Nanobody design against the flagellar protein FlgA

Our target is FlgA, the flagella basal body P-ring formation protein from Roseobacteraceae.

Target sequence: MIWRALLFLCLAYPAGAETIVAARTIRAHAIILPTDVTLSTAQMANGFGQAADVVGQEARVVLYAGRPILIDDIGPPAIVTRNQLVRVVFQGAGLSIATEARALERGAAGDRIRIMNLSSRATLFGQIQDDGTIKVHR

Starting nanobody, numbered sequentially like the target: QVQLVESGGGLVRTGGSLRLSCAASGSSISGFVVKWYRQAPGLQREWIATILPNGIPFYASSVEGRFTGSRENEETVYLYLNNLEPEDTAVYYCEVISYSKRERYWGQGTQVTVSS

Predicted structure:
């Protein structure tokens, strides 16, 4: 009845060593567009094999034309900008408290960034959640 | 746990249109990167669109100009399929990636059938 799980494992990669390269120079913090990339016949161990894994990601460094795009060169698009007001959730000891802070760093979901609590002026570290809130563990 | 549901598939004639939906059951997907794929019988899964958290879409060349992805609310991502052709017949899937949890989620798919 529900045999869809097998289709998720259908990784029929045909032969051919291919890697995604920058078709033009891409500036740091730019979102990678479909027209910014192309396939090359070279294989790179830490590269990407398909445009789908690169398009829509953010360049973390300048990506020079003709060079392979590597795993460490890109990441999720930033959803928090420097000086942005963010909601902070403290969780621990069975307690959840929310407050506001100012992001001191740019970041994407999953990043740990510094924030400044607006009322206490304390600098804290927290992880950016997928919805843009900052989670601080106690 | 995020559970995705694709919907909006169906049978449509050549030149017709459909609107597909990708929604998380009981959760918002407003902060997620949403990707659309399709798989026709006997073929490899094909990436067709990516919709960023801010709503900006990107398309594969095979569908650019005919398909439109959008975020119209915080719960649902849409894919509008226009000028459908028989070659567009496939099961359509959305994928959502949580970077904070380092997890990816797939739905069960919605069937699109285009008759000539």
């Amino acid at each position: 009845m529900i045999w869809r799980a097998l289709l998720f494992l259908c990784l029929a990669y045909p032969a051919g060593a291919e890697t995604i390269v920058a078709a033009r120079t891409i500036r740091a913090h730019a979102i990678i567009l479909p027209t910014d990339v192309t396939l090359s016949t070279a294989q790179m161990a830490n590269g990407f094999g398909q445009a789908a894994d690169v398009v829509g990601q953010e360049a973390r460094v300048v990506l020079y034309a003709g060079r392979p795009i590597l795993i460490d060169d890109i990441g999720p698009p930033a959803i928090v900008t420097r000086n942005q007001l963010v909601r902070v959730v403290f969780q621990g000891a069975g307690l959840s408290i929310a407050t506001e802070a100012r992001a001191l760093e740019r970041g994407a979901a999953g990043d740990r960034i510094r924030i400044m609590n607006l009322s206490s002026r304390a600098t804290l570290f927290g992880q950016i959640q997928d919805d843009g809130t900052i989670k601080v563990h106690r | 746990q995020v559970q995705l549901v694709e919907s909006g598939g169906g049978l449509v004639r050549t030149g017709g249109s459909l609107r597909l939906s990708c929604a998380a059951s009981g959760s918002s997907i407003s902060g997620f990167v949403v990707k659309w794929y399709r798989q026709a019988p006997g073929l490899q899964r094909e990436w067709i669109a990516t919709i960023l958290p801010n709503g900006i879409p990107f398309y594969a060349s095979s569908v650019e100009g005919r398909f439109t992805g959008s975020r119209e609310n915080e719960e649902t991502v849409y894919l509008y399929l226009n000028n459908l052709e028989p070659e567009d017949t496939a099961v359509y899937y959305c994928e959502v990636i949580s970077y904070s949890k380092r997890e990816r989620y797939w739905g069960q798919g919605t069937q699109v059938t285009v008759s000539s």

Every structure and effect here comes from computed predictions rather than measurements.

1. We begin with aspartate in place of Asn54, in the binder's CDR2. Predicted binding is likely equal to that of the parent sequence, which we keep. Neither residue makes steady contact with FlgA. Elsewhere, binder Lys35 gains a salt bridge to target Asp53, with no evident benefit.

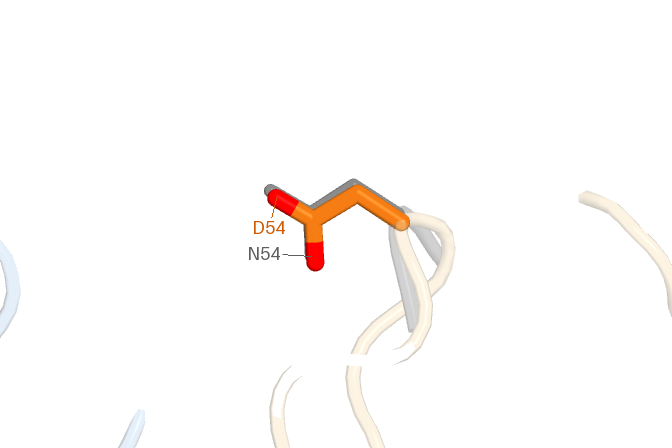
Aspartate (orange) in place of Asn54 (gray), with no target residue, blue in the other close-ups, near enough to draw. Each close-up shows one of several predicted models, with close polar atoms joined by dashes; only those that persist from model to model count as bonds in the text.

2. With arginine in place of Lys101 in CDR3, the mutant is predicted to outperform the parent sequence, and we carry it forward. The lysine has no steady contact, whereas arginine just reaches target Asp130. Its broad, positively charged tip may suit that acidic residue, though the contact is faint.

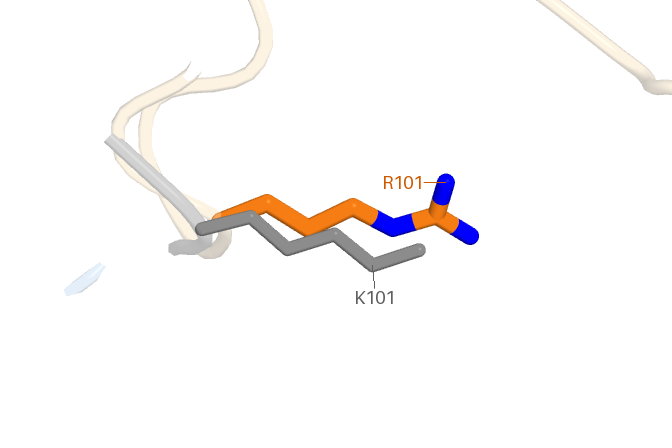
Arginine in place of Lys101, with no target residue near enough to draw.

3. Next come histidine in place of both Phe32 and Leu52, and methionine in place of Lys35. Predicted binding worsens sharply, with no reliable pose. In the parent, Phe32 of CDR1 rests on target Asp130 and Leu52 of CDR2 on target Gly56. Lys35, also in CDR1, hydrogen-bonds to the backbone of target Ala52 and pairs with Asp53. Methionine can do neither, but we cannot single out one replacement.

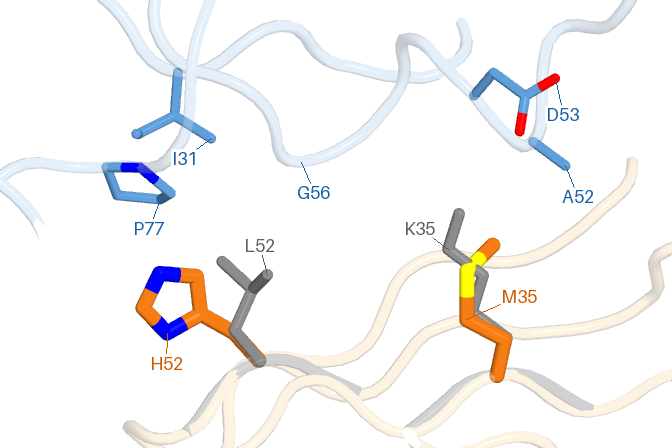
Histidine at 52 and methionine at 35, laid onto the parent's pose near target Ala52, Asp53, Gly56 and Pro77.

4. Now we put threonine in place of Leu52, lysine in place of Ser98 and tyrosine in place of Ser100. Together they severely impair modelled binding, leaving the pose uncertain. Both CDR3 serines hydrogen-bond to target Asp130 in the parent, and Ser100 also lies against Gln129. Larger residues may not fit there, although shortening Leu52 could matter too.

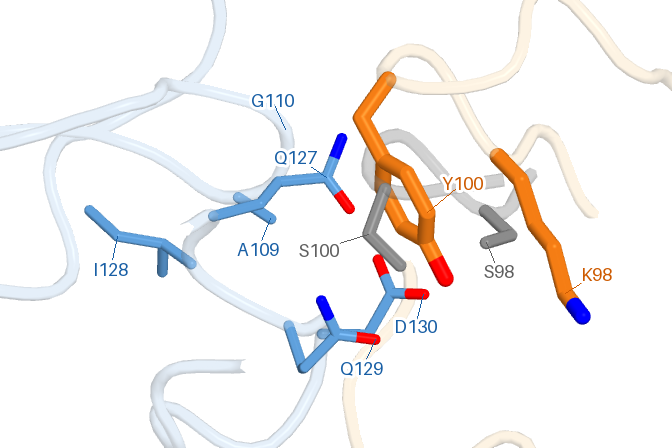
Tyrosine at 100 and lysine at 98, laid onto the parent's pose near target Ala109, Gln129 and Asp130.

5. The complex with tyrosine in place of Phe32 is predicted to bind less tightly, so the parent stays. Phenylalanine sits against target Asp130, while tyrosine only grazes it. The added hydroxyl may shift the ring in this setting, and new packing between binder Ser100 and target Ala109 apparently does not compensate.

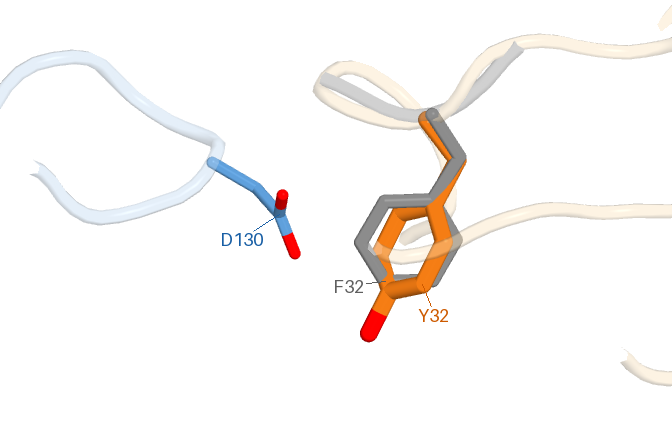
Tyrosine in place of Phe32, beside target Asp130.

6. Take tyrosine in place of Phe32, asparagine in place of Ser98 and arginine in place of Tyr99. This mutant is expected to be a far worse binder, and it finds no dependable pose. All three original residues touch target Asp130, Tyr99 through a backbone hydrogen bond. Tyr99 also covers target Pro76 and Ala109, nonpolar loop residues that plausibly prefer a ring to a charge, but the effects cannot be separated.

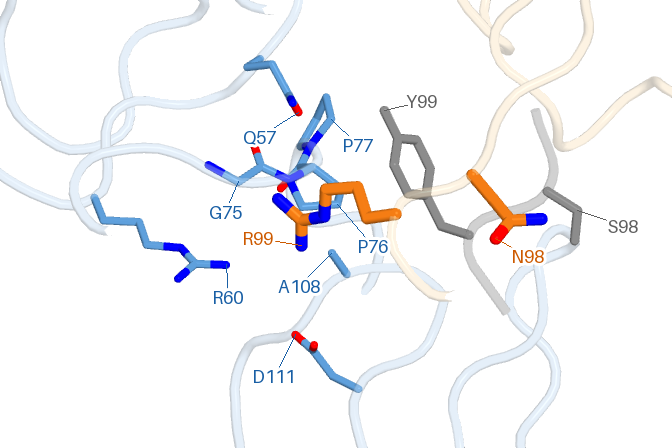
Arginine at 99 and asparagine at 98, laid onto the parent's pose near target Arg60, Pro76 and Pro77.

7. Here we have asparagine in place of Thr50, isoleucine in place of Phe58 and aspartate in place of Tyr99. Predicted binding is likely far below the parent's, with no trustworthy pose. In CDR2, Thr50 only brushes target Val55, but Phe58 spans target Ile31, Leu33, Pro34, Val55 and Gly56. Losing two aromatic rings from nonpolar surfaces is a plausible cause, though neither loss is tested alone.

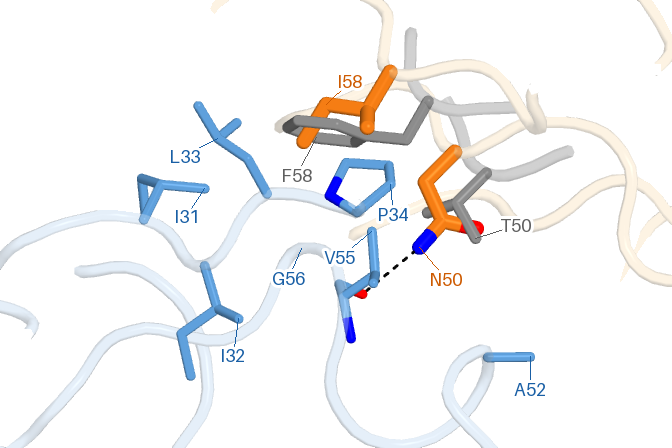
Isoleucine at 58 and asparagine at 50, near target Ile31, Leu33, Pro34, Val55 and Gly56.

8. With lysine in place of Arg102, the mutant performs on par with the parent sequence in the prediction, and we keep arginine. Neither side chain at this CDR3 position holds a contact with FlgA, and the positive charge is preserved.

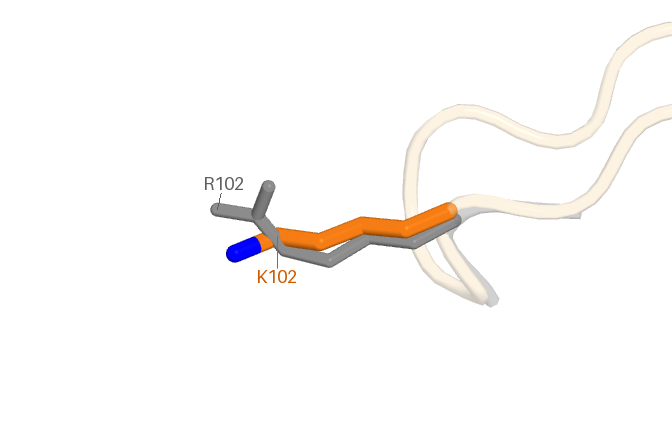
Lysine in place of Arg102, with no target residue near enough to draw.

9. We turn to arginine in place of Ile56 in CDR2. Predicted binding improves, and this becomes the parent sequence. Isoleucine has no steady contact, while the longer arginine lightly touches target Ile31 and Leu33, perhaps reaching this nonpolar patch while keeping its charge in water. Binder Ser100 also gains a hydrogen bond to the backbone of target Asp130.

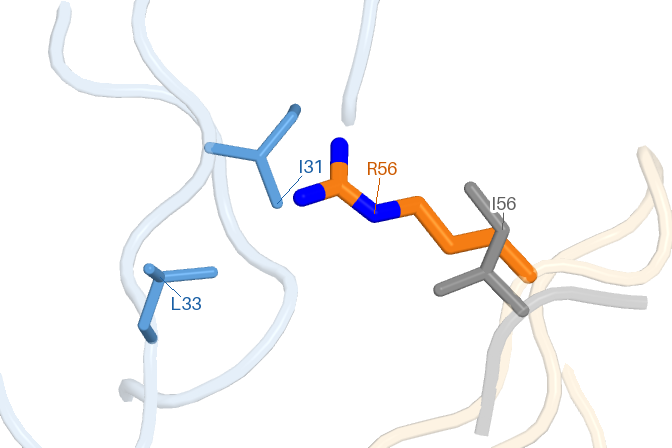
Arginine in place of Ile56, beside target Ile31 and Leu33.

10. Putting threonine in place of Ile97 in CDR3 impairs predicted binding, and we leave it behind. Isoleucine has no steady contact, and threonine just skims target Asp130. Binder Lys35 and Arg104 gain salt bridges to target Asp53, while Ser100 loses its new hydrogen bond. These shifts give no clear explanation, but extra salt bridges evidently need not help.

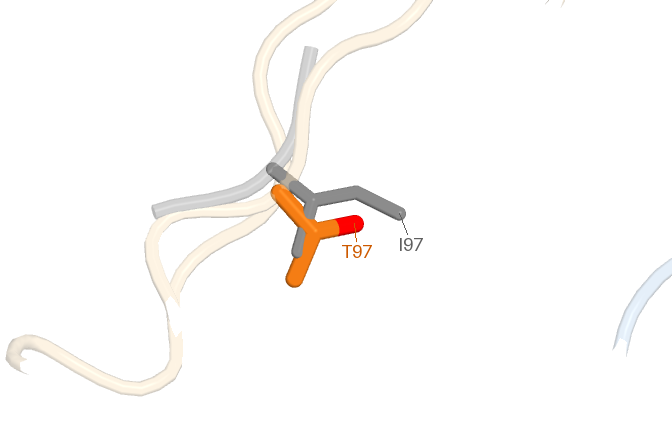
Threonine in place of Ile97, with no target residue near enough to draw.

11. We revisit tyrosine in place of Phe32, now with Arg56 present. The complex is predicted to bind about as tightly as the parent, which we retain. The ring loses steady contact with target Asp130, and binder Ser100 loses its bond to that residue's backbone. The contacts do not explain why tyrosine is tolerated here, but it helps in neither background.

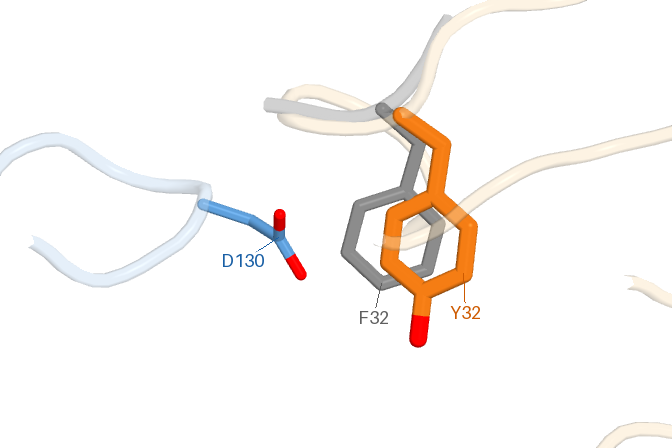
Tyrosine in place of Phe32 in the Arg56 background, beside target Asp130.

12. With glutamate in place of Lys35, we get a far worse predicted binder and no settled pose. Lysine donates a hydrogen bond to the backbone of target Ala52. Glutamate, like the methionine earlier, cannot donate that bond, and it would also bring negative charge toward target Asp53 in the same helix.

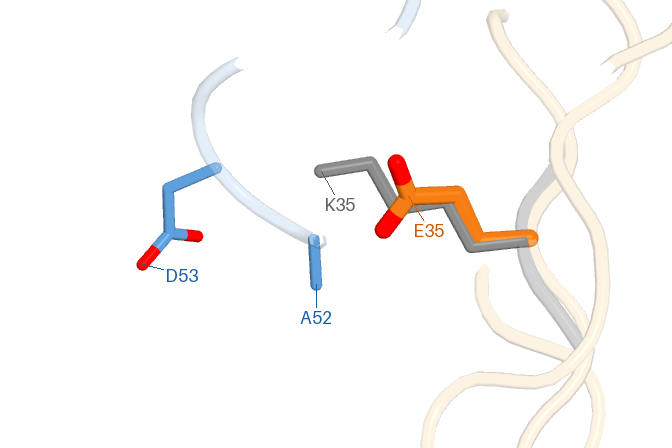
Glutamate in place of Lys35, laid onto the parent's pose near target Ala52 and Asp53.

13. Consider tyrosine in place of Phe58. Modelled binding is likely much weaker than the parent's, and the pose becomes unreliable. The only addition is a hydroxyl, but this ring nestles among target Ile31, Leu33, Pro34, Val55 and Gly56. We can infer that this largely nonpolar site has little room, or no partner, for a polar tip.

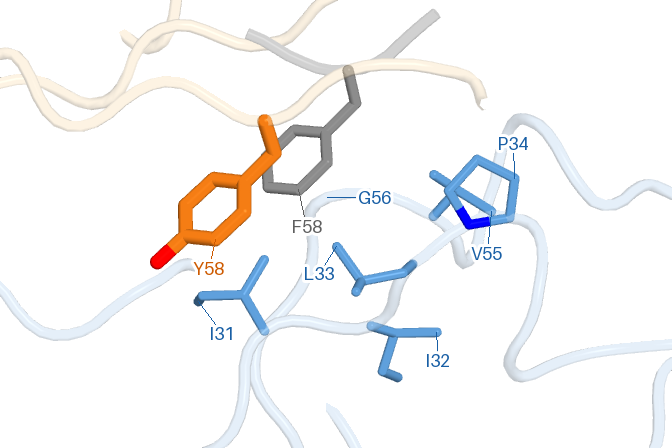
Tyrosine in place of Phe58, near target Ile31, Leu33, Pro34, Val55 and Gly56.

14. With glutamate in place of Arg56, the mutant is predicted to perform far worse, with no credible pose. Losing arginine's light touch on target Ile31 and Leu33 seems too little to explain this, since isoleucine lacks it too. Negative charge may be unwelcome beside this nonpolar patch.

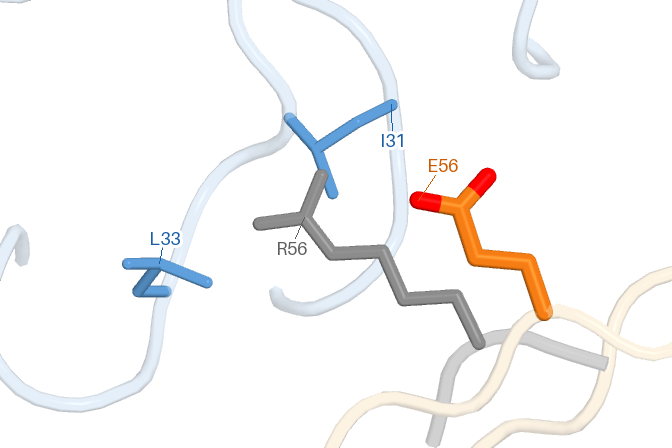
Glutamate in place of Arg56, beside target Ile31 and Leu33.

15. Now we combine alanine in place of Val34 in CDR1, aspartate in place of Asn54, and threonine in place of Arg104 in CDR3. Predicted binding improves, and we keep all three. None touches FlgA steadily before or after, so direct contacts do not explain the gain. Asp54 alone made little difference in an earlier parent, and the credit belongs to the combination.

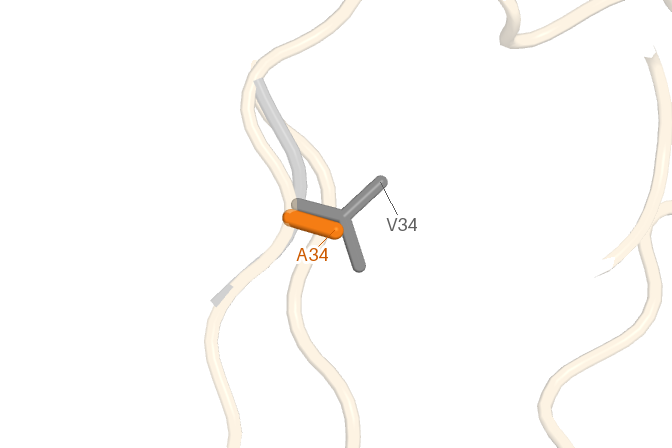
Alanine in place of Val34, with no target residue near enough to draw.

That mutant is our best design, carrying Ala34, Asp54, Arg56, Arg101 and Thr104. It is predicted to bind far better than the starting nanobody, with a confidently modelled interface.

Final sequence: QVQLVESGGGLVRTGGSLRLSCAASGSSISGFVAKWYRQAPGLQREWIATILPDGRPFYASSVEGRFTGSRENEETVYLYLNNLEPEDTAVYYCEVISYSRRETYWGQGTQVTVSS

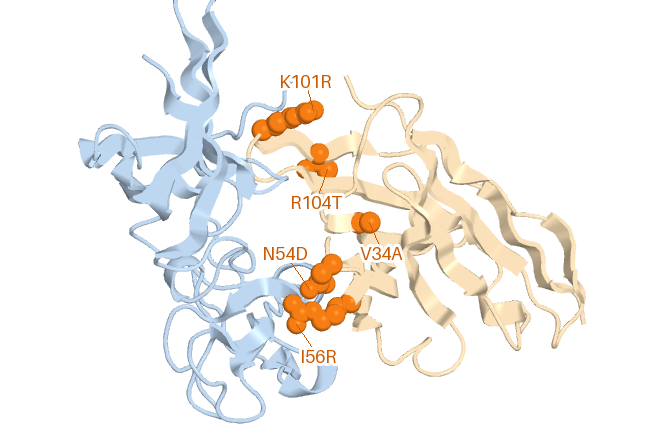
The final complex, with FlgA pale blue, the nanobody pale orange and side chains that differ from the start as orange spheres.

So what does FlgA want from a binder? The predictions favor phenylalanine at 58 on the target's nonpolar patch of Ile31, Leu33, Pro34, Val55 and Gly56, and lysine at 35 donating a hydrogen bond to the Ala52 backbone. Nearby, framework Trp47, never varied, covers target Ala52 and Val55, while Leu52 lies on target Gly56 and Pro77.

Around target Asp130, they favor Phe32 for packing and the small hydroxyl side chains of Ser98 and Ser100 for hydrogen bonds, with Tyr99 between them covering target Pro76 and Ala109. Binder positions 52 and 98 to 100 change only in combinations, so their individual needs are less certain.

The predicted gains come from the margins, including arginines at 56 and 101, although neither holds a steady contact in the final model. The predictions favor leaving the core intact and avoiding glutamate at 35 or 56, tyrosine at 58 and threonine at 97.